# Nanobody variants against a Coriobacteriia toxin

The target is a toxin from Coriobacteriia.

Target sequence: MLFEYDEHKNESNIEKHKVSFEEAQEIWDDPDLIVLPARKRGEKRKLAIGATYAAIFSVVHTMRGEAIRLISARRATEKEVRRYEQGKNER

Starting nanobody, numbered sequentially along the chain: QVQLVESGGGLVQAGGSLRLSCAASRYSLSRFDTAWFRRAPGKEREFVAAINRSGSSTYYADSVKGRFTISRDHAKNTVSLQMNSLRPEDTAVYYCAIQWPRVPLTEEEWYDYWGQGTRVTVSA

Backbone model:
């Protein structure tokens, strides 16, 4: 997978959420990753929910060509964790 | 990067059959939902069929139900489209596309990775 992001947004995301985009992009190695439509006006975005060894993350992203452009990342909410666990059971 | 390759297109008489195949080179297709879309000359690309990552659910456009069958072979890392009872209006370039699960399966805007397409021509 190819990833890209704005370095200033990464720094802001670390300050705000205590998660780097480098850590968050690891969820794309999770075989149980799910992706949901993200609500927005004018621009299509997606919400990825997946696990690393350390935690389950929620990552707002868009596609730029073949690259995944990270927009924001944080630990998943309880609702998002439930959606993720439900997806694991639907094989 | 993900590369998808379609194969199996060609020229066939109306009433005939073709089997299209979609293969991926760098990733297991069993991680993705897979769909076929087609574009006829002078028309917009349209949904044909989709299969979820496990193969447990399949979806078809009304125009192809009962004639086309989408299937998954996990061991060969392929998704296939069996097209029976072909009609001249099935003439199009057929595209394989994949997406991560849980976005709408019939809407092309959500599919992130696309093959280059394989041409199917159905003569009267």
């Amino acid at each position: 997978m190819l990833f890209e992001y704005d370095e200033h947004k990464n720094e802001s995301n670390i300050e705000k959420h205590k998660v780097s985009f480098e850590e968050a992009q690891e969820i794309w190695d999770d075989p149980d990753l799910i992706v949901l439509p993200a609500r927005k006006r004018g621009e299509k975005r997606k919400l990825a929910i997946g696990a690393t060894y350390a935690a389950i993350f929620s990552v707002v992203h868009t596609m730029r060509g073949e690259a995944i452009r990270l927009i924001s990342a944080r630990r998943a909410t309880e609702k998002e964790v439930r959606r993720y666990e439900q997806g694991k059971n639907e094989r | 990067q993900v590369q998808l390759v379609e194969s199996g297109g060609g020229l066939v008489q109306a009433g005939g059959s073709l089997r299209l195949s979609c293969a991926a080179s760098r990733y297991s297709l069993s991680r993705f939902d897979t769909a076929w879309f087609r574009r006829a000359p002078g028309k917009e690309r349209e949904f044909v069929a989709a299969i979820n990552r496990s193969g447990s659910s399949t979806y078809y456009a009304d125009s192809v139900k009962g004639r086309f069958t989408i299937s998954r072979d996990h061991a060969k890392n392929t998704v296939s489209l069996q097209m029976n009872s072909l009609r001249p209006e099935d003439t199009a370039v057929y595209y394989c596309a994949i997406q991560w699960p849980r976005v709408p399966l019939t809407e092309e805007e959500w599919y992130d990775y696309w093959g280059q397409g394989t041409r199917v021509t159905v003569s009267a």

The structures and binding effects described here are computed predictions, not measurements.

## Ser54Trp

Ser54Trp, in the binder's CDR2, is predicted to strengthen binding. Serine rests against target Arg91 and hydrogen-bonds to its backbone. Tryptophan keeps only the packing, and binder Arg53 loses a hydrogen bond to the backbone of target Leu33. The broad ring may cover Arg91 well enough to outweigh both losses. This design becomes the baseline.

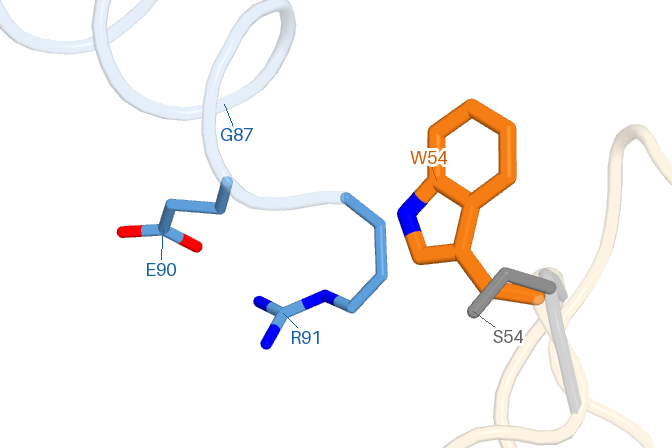
Ser54Trp beside target Glu90 and Arg91, with the old side chain in gray, the new one in orange and target residues in blue. Each close-up shows one of several predicted models, with close polar atoms joined by dashes; the description keeps to bonds found in a majority of the models.

## Pro101Tyr

Binding is modelled for Pro101Tyr in CDR3, which hurts it severely. Proline makes a backbone-to-backbone hydrogen bond with target Val35, whereas the tyrosine design cannot be placed reliably on the target. The rigid proline ring may hold the loop in shape for that bond. Pro101 stays.

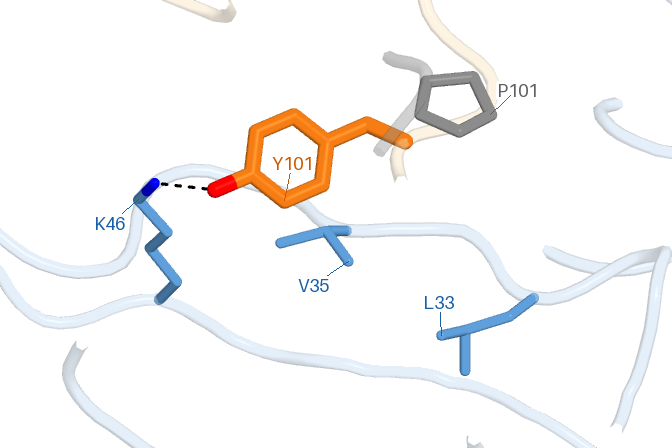
Pro101Tyr with target Leu33, Val35 and Lys46.

## Trp110Tyr

Relative to the baseline, Trp110Tyr in CDR3 makes the nanobody a much poorer predicted binder. Tryptophan lies against target Pro37, Arg39, Lys44 and Lys46, and its backbone hydrogen-bonds to Lys46. No dependable complex emerges with tyrosine, suggesting that a smaller aromatic ring cannot span this patch. The replacement is dropped.

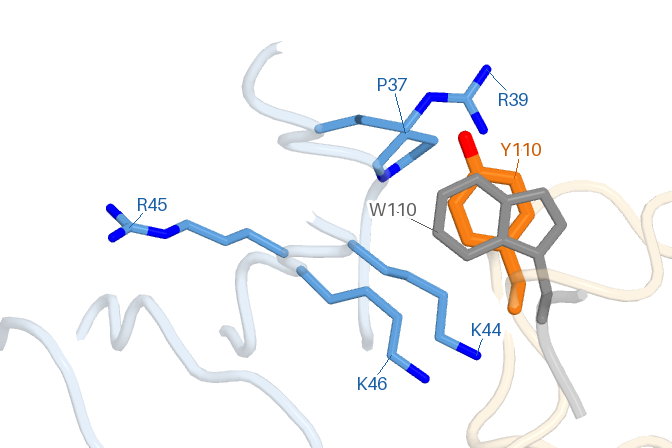
Trp110Tyr among target Pro37, Arg39, Lys44 and Lys46.

## Asp112Gln

As long as Asp112Gln is included in CDR3, the binder is expected to fall far below the baseline. Aspartate forms a salt bridge with target Lys46 and touches target Met63. With glutamine the binding geometry is uncertain, plausibly because a neutral amide cannot supply the charge pairing. Asp112 is retained.

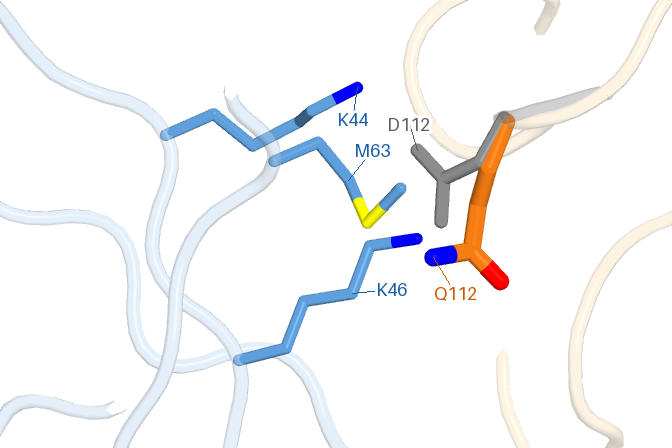
Asp112Gln laid onto the baseline pose, near target Lys44, Lys46 and Met63.

## Ser56Gly

The verdict on Ser56Gly in CDR2 is reduced predicted binding. Neither residue stays in contact with the target, so the contacts do not explain the result, although glycine could loosen the loop. The baseline keeps serine.

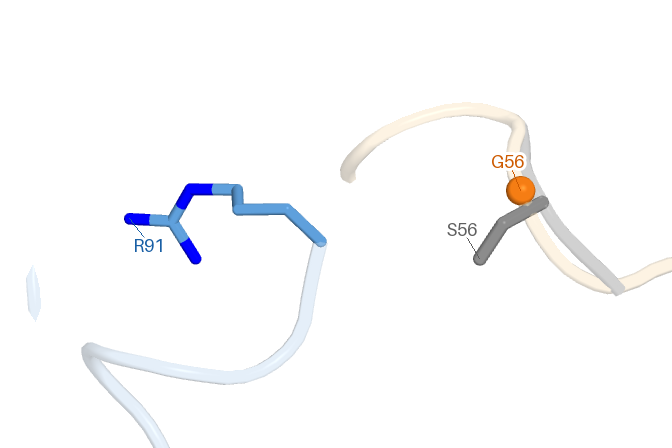
Ser56Gly shown with target Arg91.

## Arg102Gly

Arg102Gly in CDR3 greatly strengthens predicted binding. Arginine leans on target Ile34 and forms a salt bridge with target Glu90, while glycine only grazes target Val35, Leu36 and Arg83. The contacts alone do not account for the gain. Removing a bulky side chain may relieve crowding, or glycine may allow a more comfortable backbone turn. The baseline now carries Trp54 and Gly102.

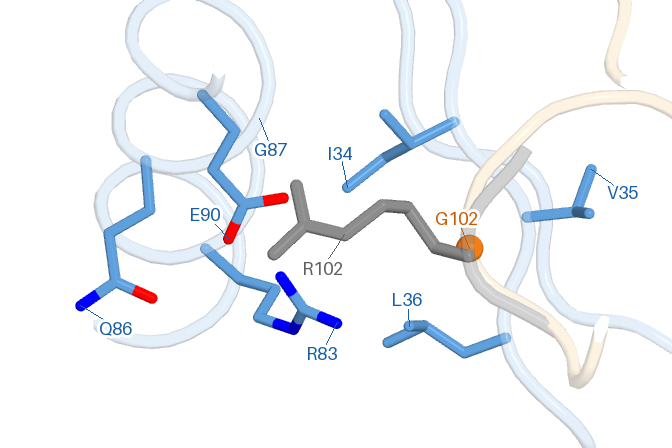
Arg102Gly with target Ile34, Val35, Leu36, Arg83 and Glu90.

## Trp110Asp

Binding is computed for Trp110Asp in CDR3, which lowers it sharply. Aspartate preserves the backbone hydrogen bond to target Lys46 and adds a salt bridge with target Arg39, but gives up the ring's packing against target Pro37, Arg39, Lys44 and Lys46. Together with the tyrosine design, this suggests that the patch, though positively charged, needs broad coverage more than an opposite charge. Trp110 stays.

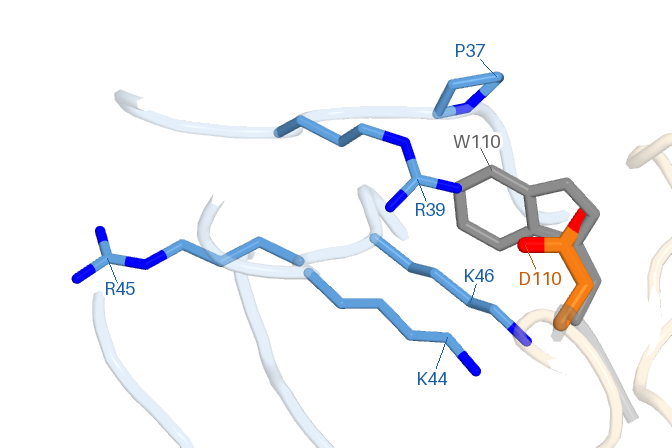
Trp110Asp beside target Pro37, Arg39, Lys44 and Lys46.

## Arg53Asn

Compared with the baseline, Arg53Asn in CDR2 gives a poorer predicted binder. In the baseline, arginine hydrogen-bonds to the backbone of target Pro31 and forms a salt bridge with target Asp32. Asparagine makes only a glancing contact with target Arg91, probably lacking the reach and charge to do either job. It is not carried forward.

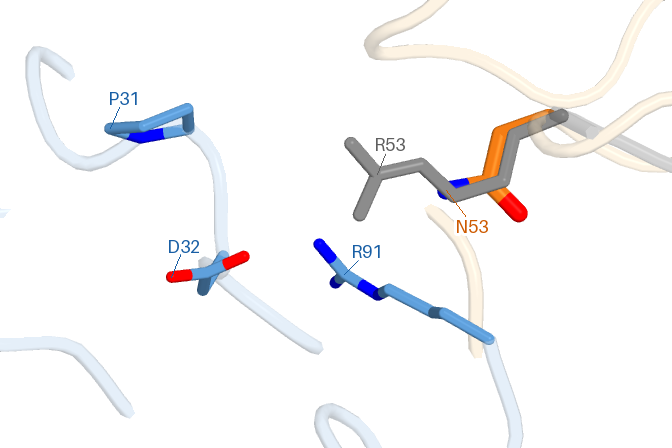
Arg53Asn with target Pro31, Asp32 and Arg91.

## Tyr113Asn

With Tyr113Asn in CDR3, the binder is expected to underperform the baseline. Tyrosine sits against target Met1, Met63 and Glu66, whereas asparagine holds no lasting contact. Binder Tyr27 also loses its hydrogen bond to the backbone of target Met1. Binder Arg31 loses its bonds to the backbone of target Trp28 and Asp30, though it gains packing against target Pro31. The ring may therefore help seat CDR1 as well, and the baseline keeps it.

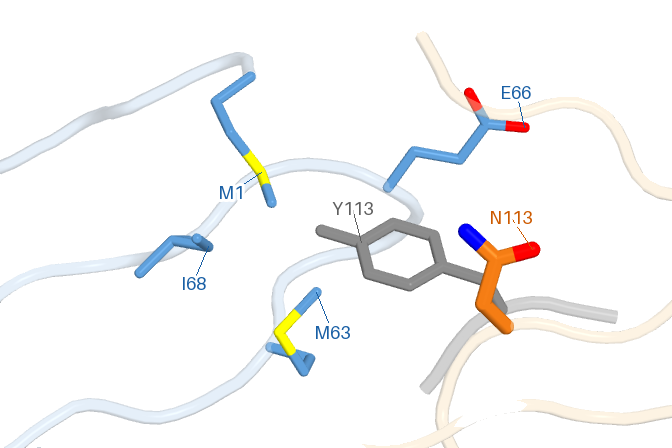
Tyr113Asn near target Met1, Met63 and Glu66.

## Pro101Asp

The computed verdict on Pro101Asp in CDR3 is greatly reduced binding. Where the proline backbone pairs with that of target Val35, the aspartate design has no trustworthy bound arrangement. Two very different replacements fare similarly, which points to proline's compact, constrained shape as the useful feature. Pro101 remains.

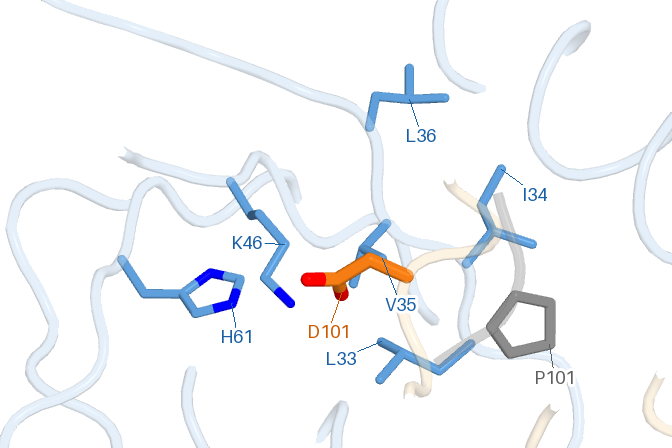
Pro101Asp laid onto the baseline pose, with target Leu33, Ile34, Val35 and Lys46.

## Val103Arg

Val103Arg in CDR3 is predicted to weaken binding drastically. Valine nestles against target Val35, Leu36 and Pro37, while the arginine design cannot be positioned with confidence. A positive charge probably suits neither this nonpolar stretch nor nearby target Lys46. The baseline is unchanged.

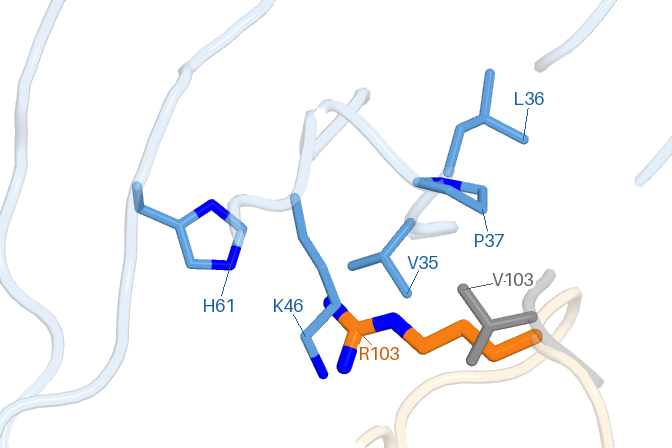
Val103Arg overlaid on the baseline pose, beside target Val35, Leu36, Pro37 and Lys46.

## Arg53Asp

Binding is modelled for Arg53Asp in CDR2, which hurts it badly. Arginine engages the target's Pro31 backbone and Asp32 side chain, but aspartate leaves the complex poorly defined. Repulsion from Asp32 could explain why reversing the charge costs more than neutralizing it with asparagine. Arg53 is kept.

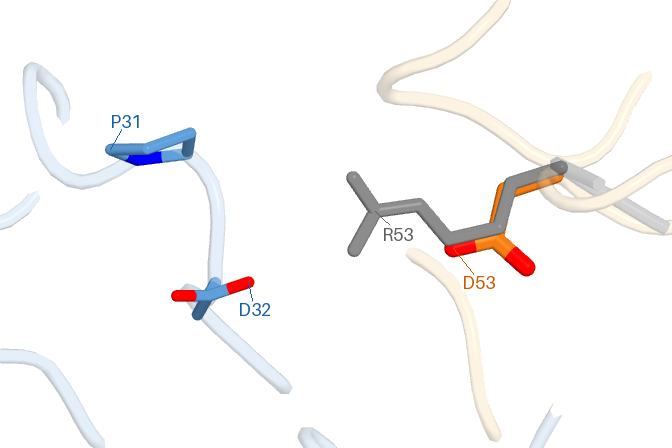
Arg53Asp overlaid on the baseline pose, near target Pro31 and Asp32.

## Tyr113Arg

Relative to the baseline, Tyr113Arg in CDR3 makes a far poorer binder in the prediction. Arginine merely brushes target Met1, Met63 and Glu66, where tyrosine packs, and forms no salt bridge with Glu66. Binder Tyr27 again loses its hydrogen bond to target Met1, while binder Glu109 gains packing against target Lys44. A flexible, charged chain seems a poor substitute for a ring beside the methionines. The replacement is set aside.

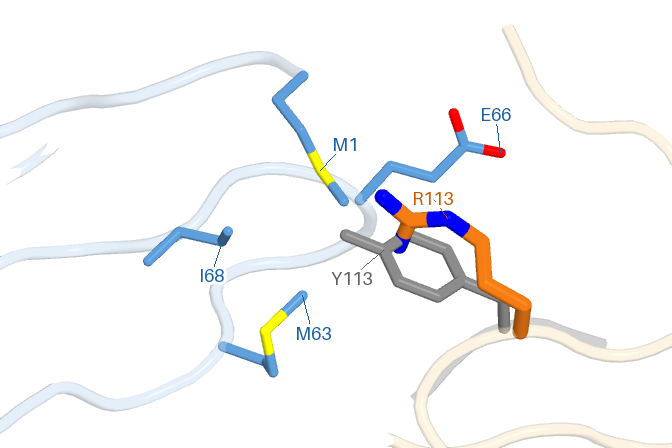
Tyr113Arg with target Met1, Met63 and Glu66.

## Tyr113His

As long as it carries Tyr113His, the binder is predicted to trail the baseline. Histidine hydrogen-bonds to target Glu66 but loses tyrosine's packing against that residue and target Met1 and Met63. All three replacements at this CDR3 position suggest that a large aromatic face matters more than added polarity. Tyr113 stays.

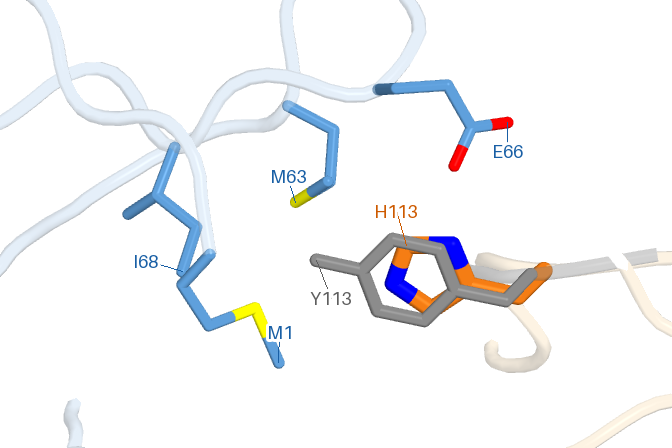
Tyr113His beside target Met1, Met63 and Glu66.

## Arg31Lys

The verdict on Arg31Lys in CDR1 is weaker modelled binding. Arginine hydrogen-bonds to the backbone of target Trp28 and Asp30. Lysine instead rests on target Pro31, and binder Val2 picks up contact with target Met1. Since the charge is preserved, the loss likely reflects arginine's forked guanidinium group, which is well shaped to bridge backbone carbonyls. Arg31 is retained.

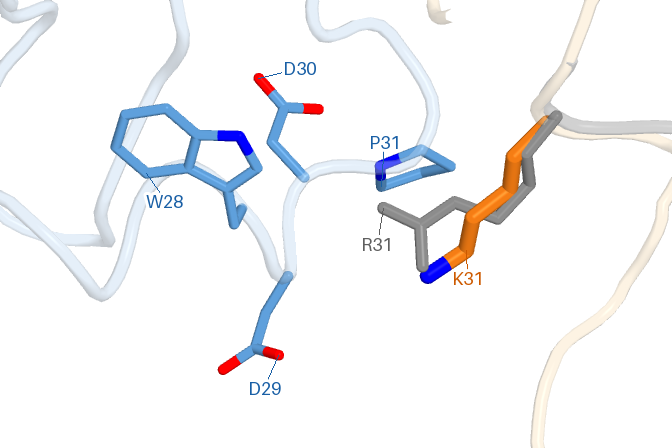
Arg31Lys with target Trp28, Asp30 and Pro31.

## Phe32Glu

Phe32Glu in CDR1 greatly weakens predicted binding. Both residues only skim target Met1, but the effects spread. Binder Tyr27 and Arg31 lose hydrogen bonds to the backbone of target Met1 and Asp30, respectively, and binder Trp100 loses contact with Met1. Phenylalanine probably supports these residues from within the nanobody, and it stays in the baseline.

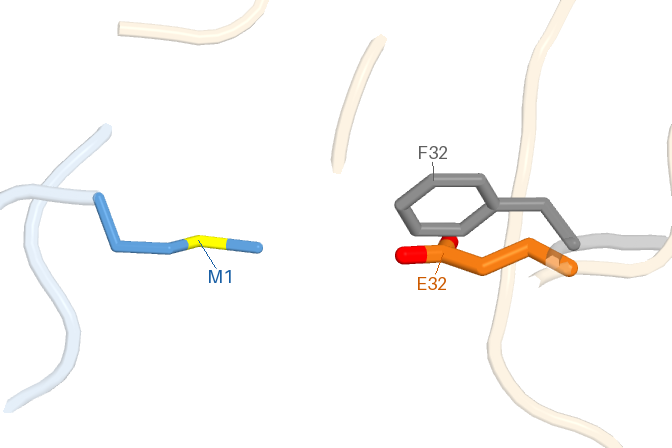
Phe32Glu near target Met1.

## Val103Met

Binding is computed for Val103Met in CDR3, which helps it. Methionine keeps valine's contacts with target Val35, Leu36 and Pro37, reaches target Lys46, and adds a backbone-to-backbone hydrogen bond with Val35. Binder Arg31 and Pro104 also gain packing against target Pro31 and Pro37, respectively. Given the arginine design, extra length appears useful here when it is nonpolar. Met103 joins the baseline.

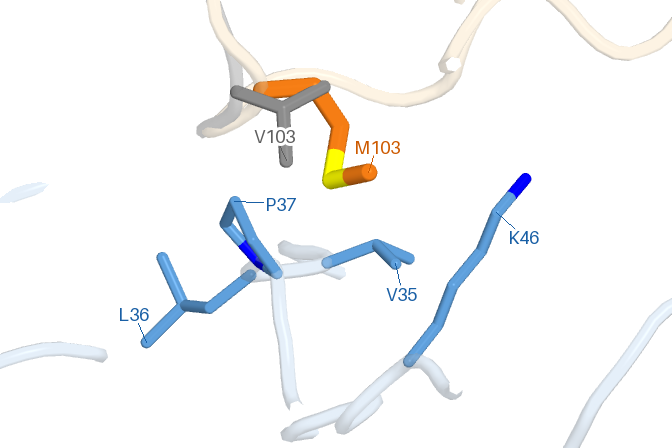
Val103Met among target Val35, Leu36, Pro37 and Lys46.

## Trp100Leu

Against this baseline, Trp100Leu in CDR3 yields a much poorer predicted binder. Tryptophan spans target Met1, Trp28, Leu33 and Val35, whereas leucine reaches only Val35. Binder Arg31 also loses its packing against target Pro31. Leucine is hydrophobic but apparently too small for this surface, so Trp100 remains.

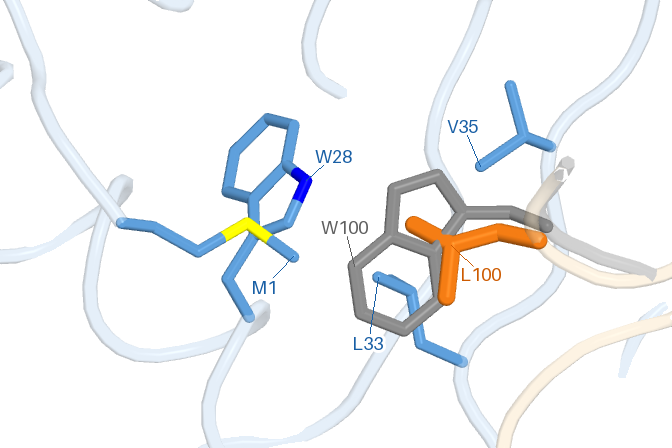
Trp100Leu with target Met1, Trp28, Leu33 and Val35.

## Arg31Asn

With Arg31Asn in CDR1, the binder is expected to fall far short of the baseline. Arginine bonds to the backbone of target Trp28 and Asp30 and lies against target Pro31, while asparagine maintains no target contact. Being short and neutral may be why it costs more than lysine. The replacement is dropped.

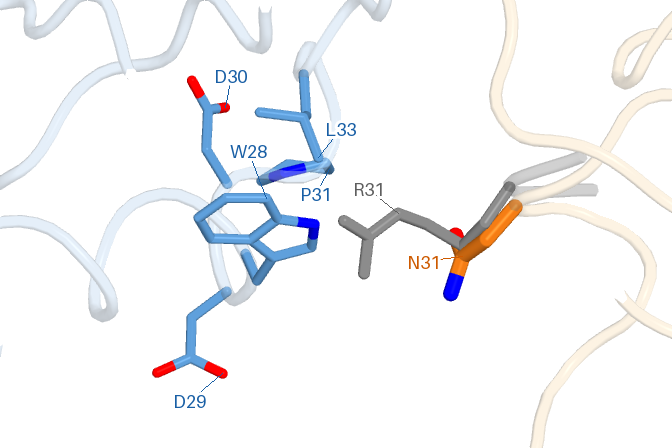
Arg31Asn beside target Trp28, Asp30 and Pro31.

## Ser54Trp, Arg102Gly and Val103Met together

The best design combines these three replacements. It is predicted to bind far better than the starting nanobody, and its interface is modelled with confidence.

Final sequence: QVQLVESGGGLVQAGGSLRLSCAASRYSLSRFDTAWFRRAPGKEREFVAAINRWGSSTYYADSVKGRFTISRDHAKNTVSLQMNSLRPEDTAVYYCAIQWPGMPLTEEEWYDYWGQGTRVTVSA

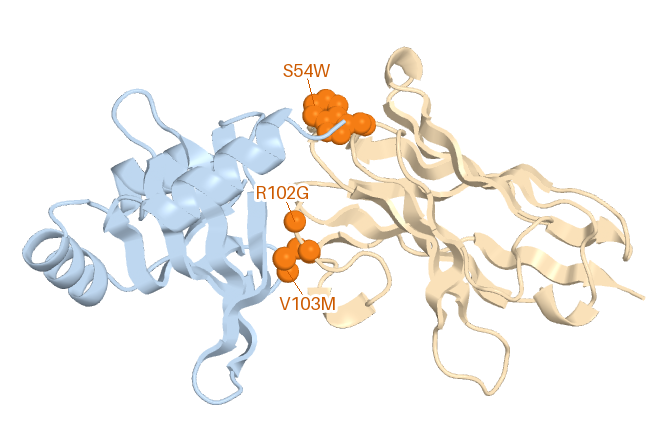
The whole final complex, with the target in pale blue, the binder in pale orange, and Ser54Trp, Arg102Gly and Val103Met as orange spheres.

## What this target wants from a binder

The predictions favor an interface carried mainly by CDR3, with large aromatic side chains. Binder Trp100 covers target Met1, Trp28, Leu33 and Val35, binder Trp110 covers target Pro37 and the basic side chains nearby, and binder Tyr113 lies against target Met1, Met63 and Glu66. Along the target strand around Val35, they favor rigid Pro101, glycine over arginine at 102, and long, nonpolar Met103 in the binder. An acidic residue at binder position 112 pairs with target Lys46.

Outside CDR3, the predictions favor arginine at binder positions 31 and 53 to reach the target backbone, and tryptophan at 54 against target Arg91. Binder Phe32 and Ser56 are worth keeping despite little or no direct contact.

They disfavor shrinking the aromatic residues, replacing Pro101, shortening Arg31 or Arg53, neutralizing Asp112, and introducing charge at binder positions 32, 103, 110 or 113. In these designs, a new salt bridge or hydrogen bond does not recover the predicted binding lost with a well-packed ring.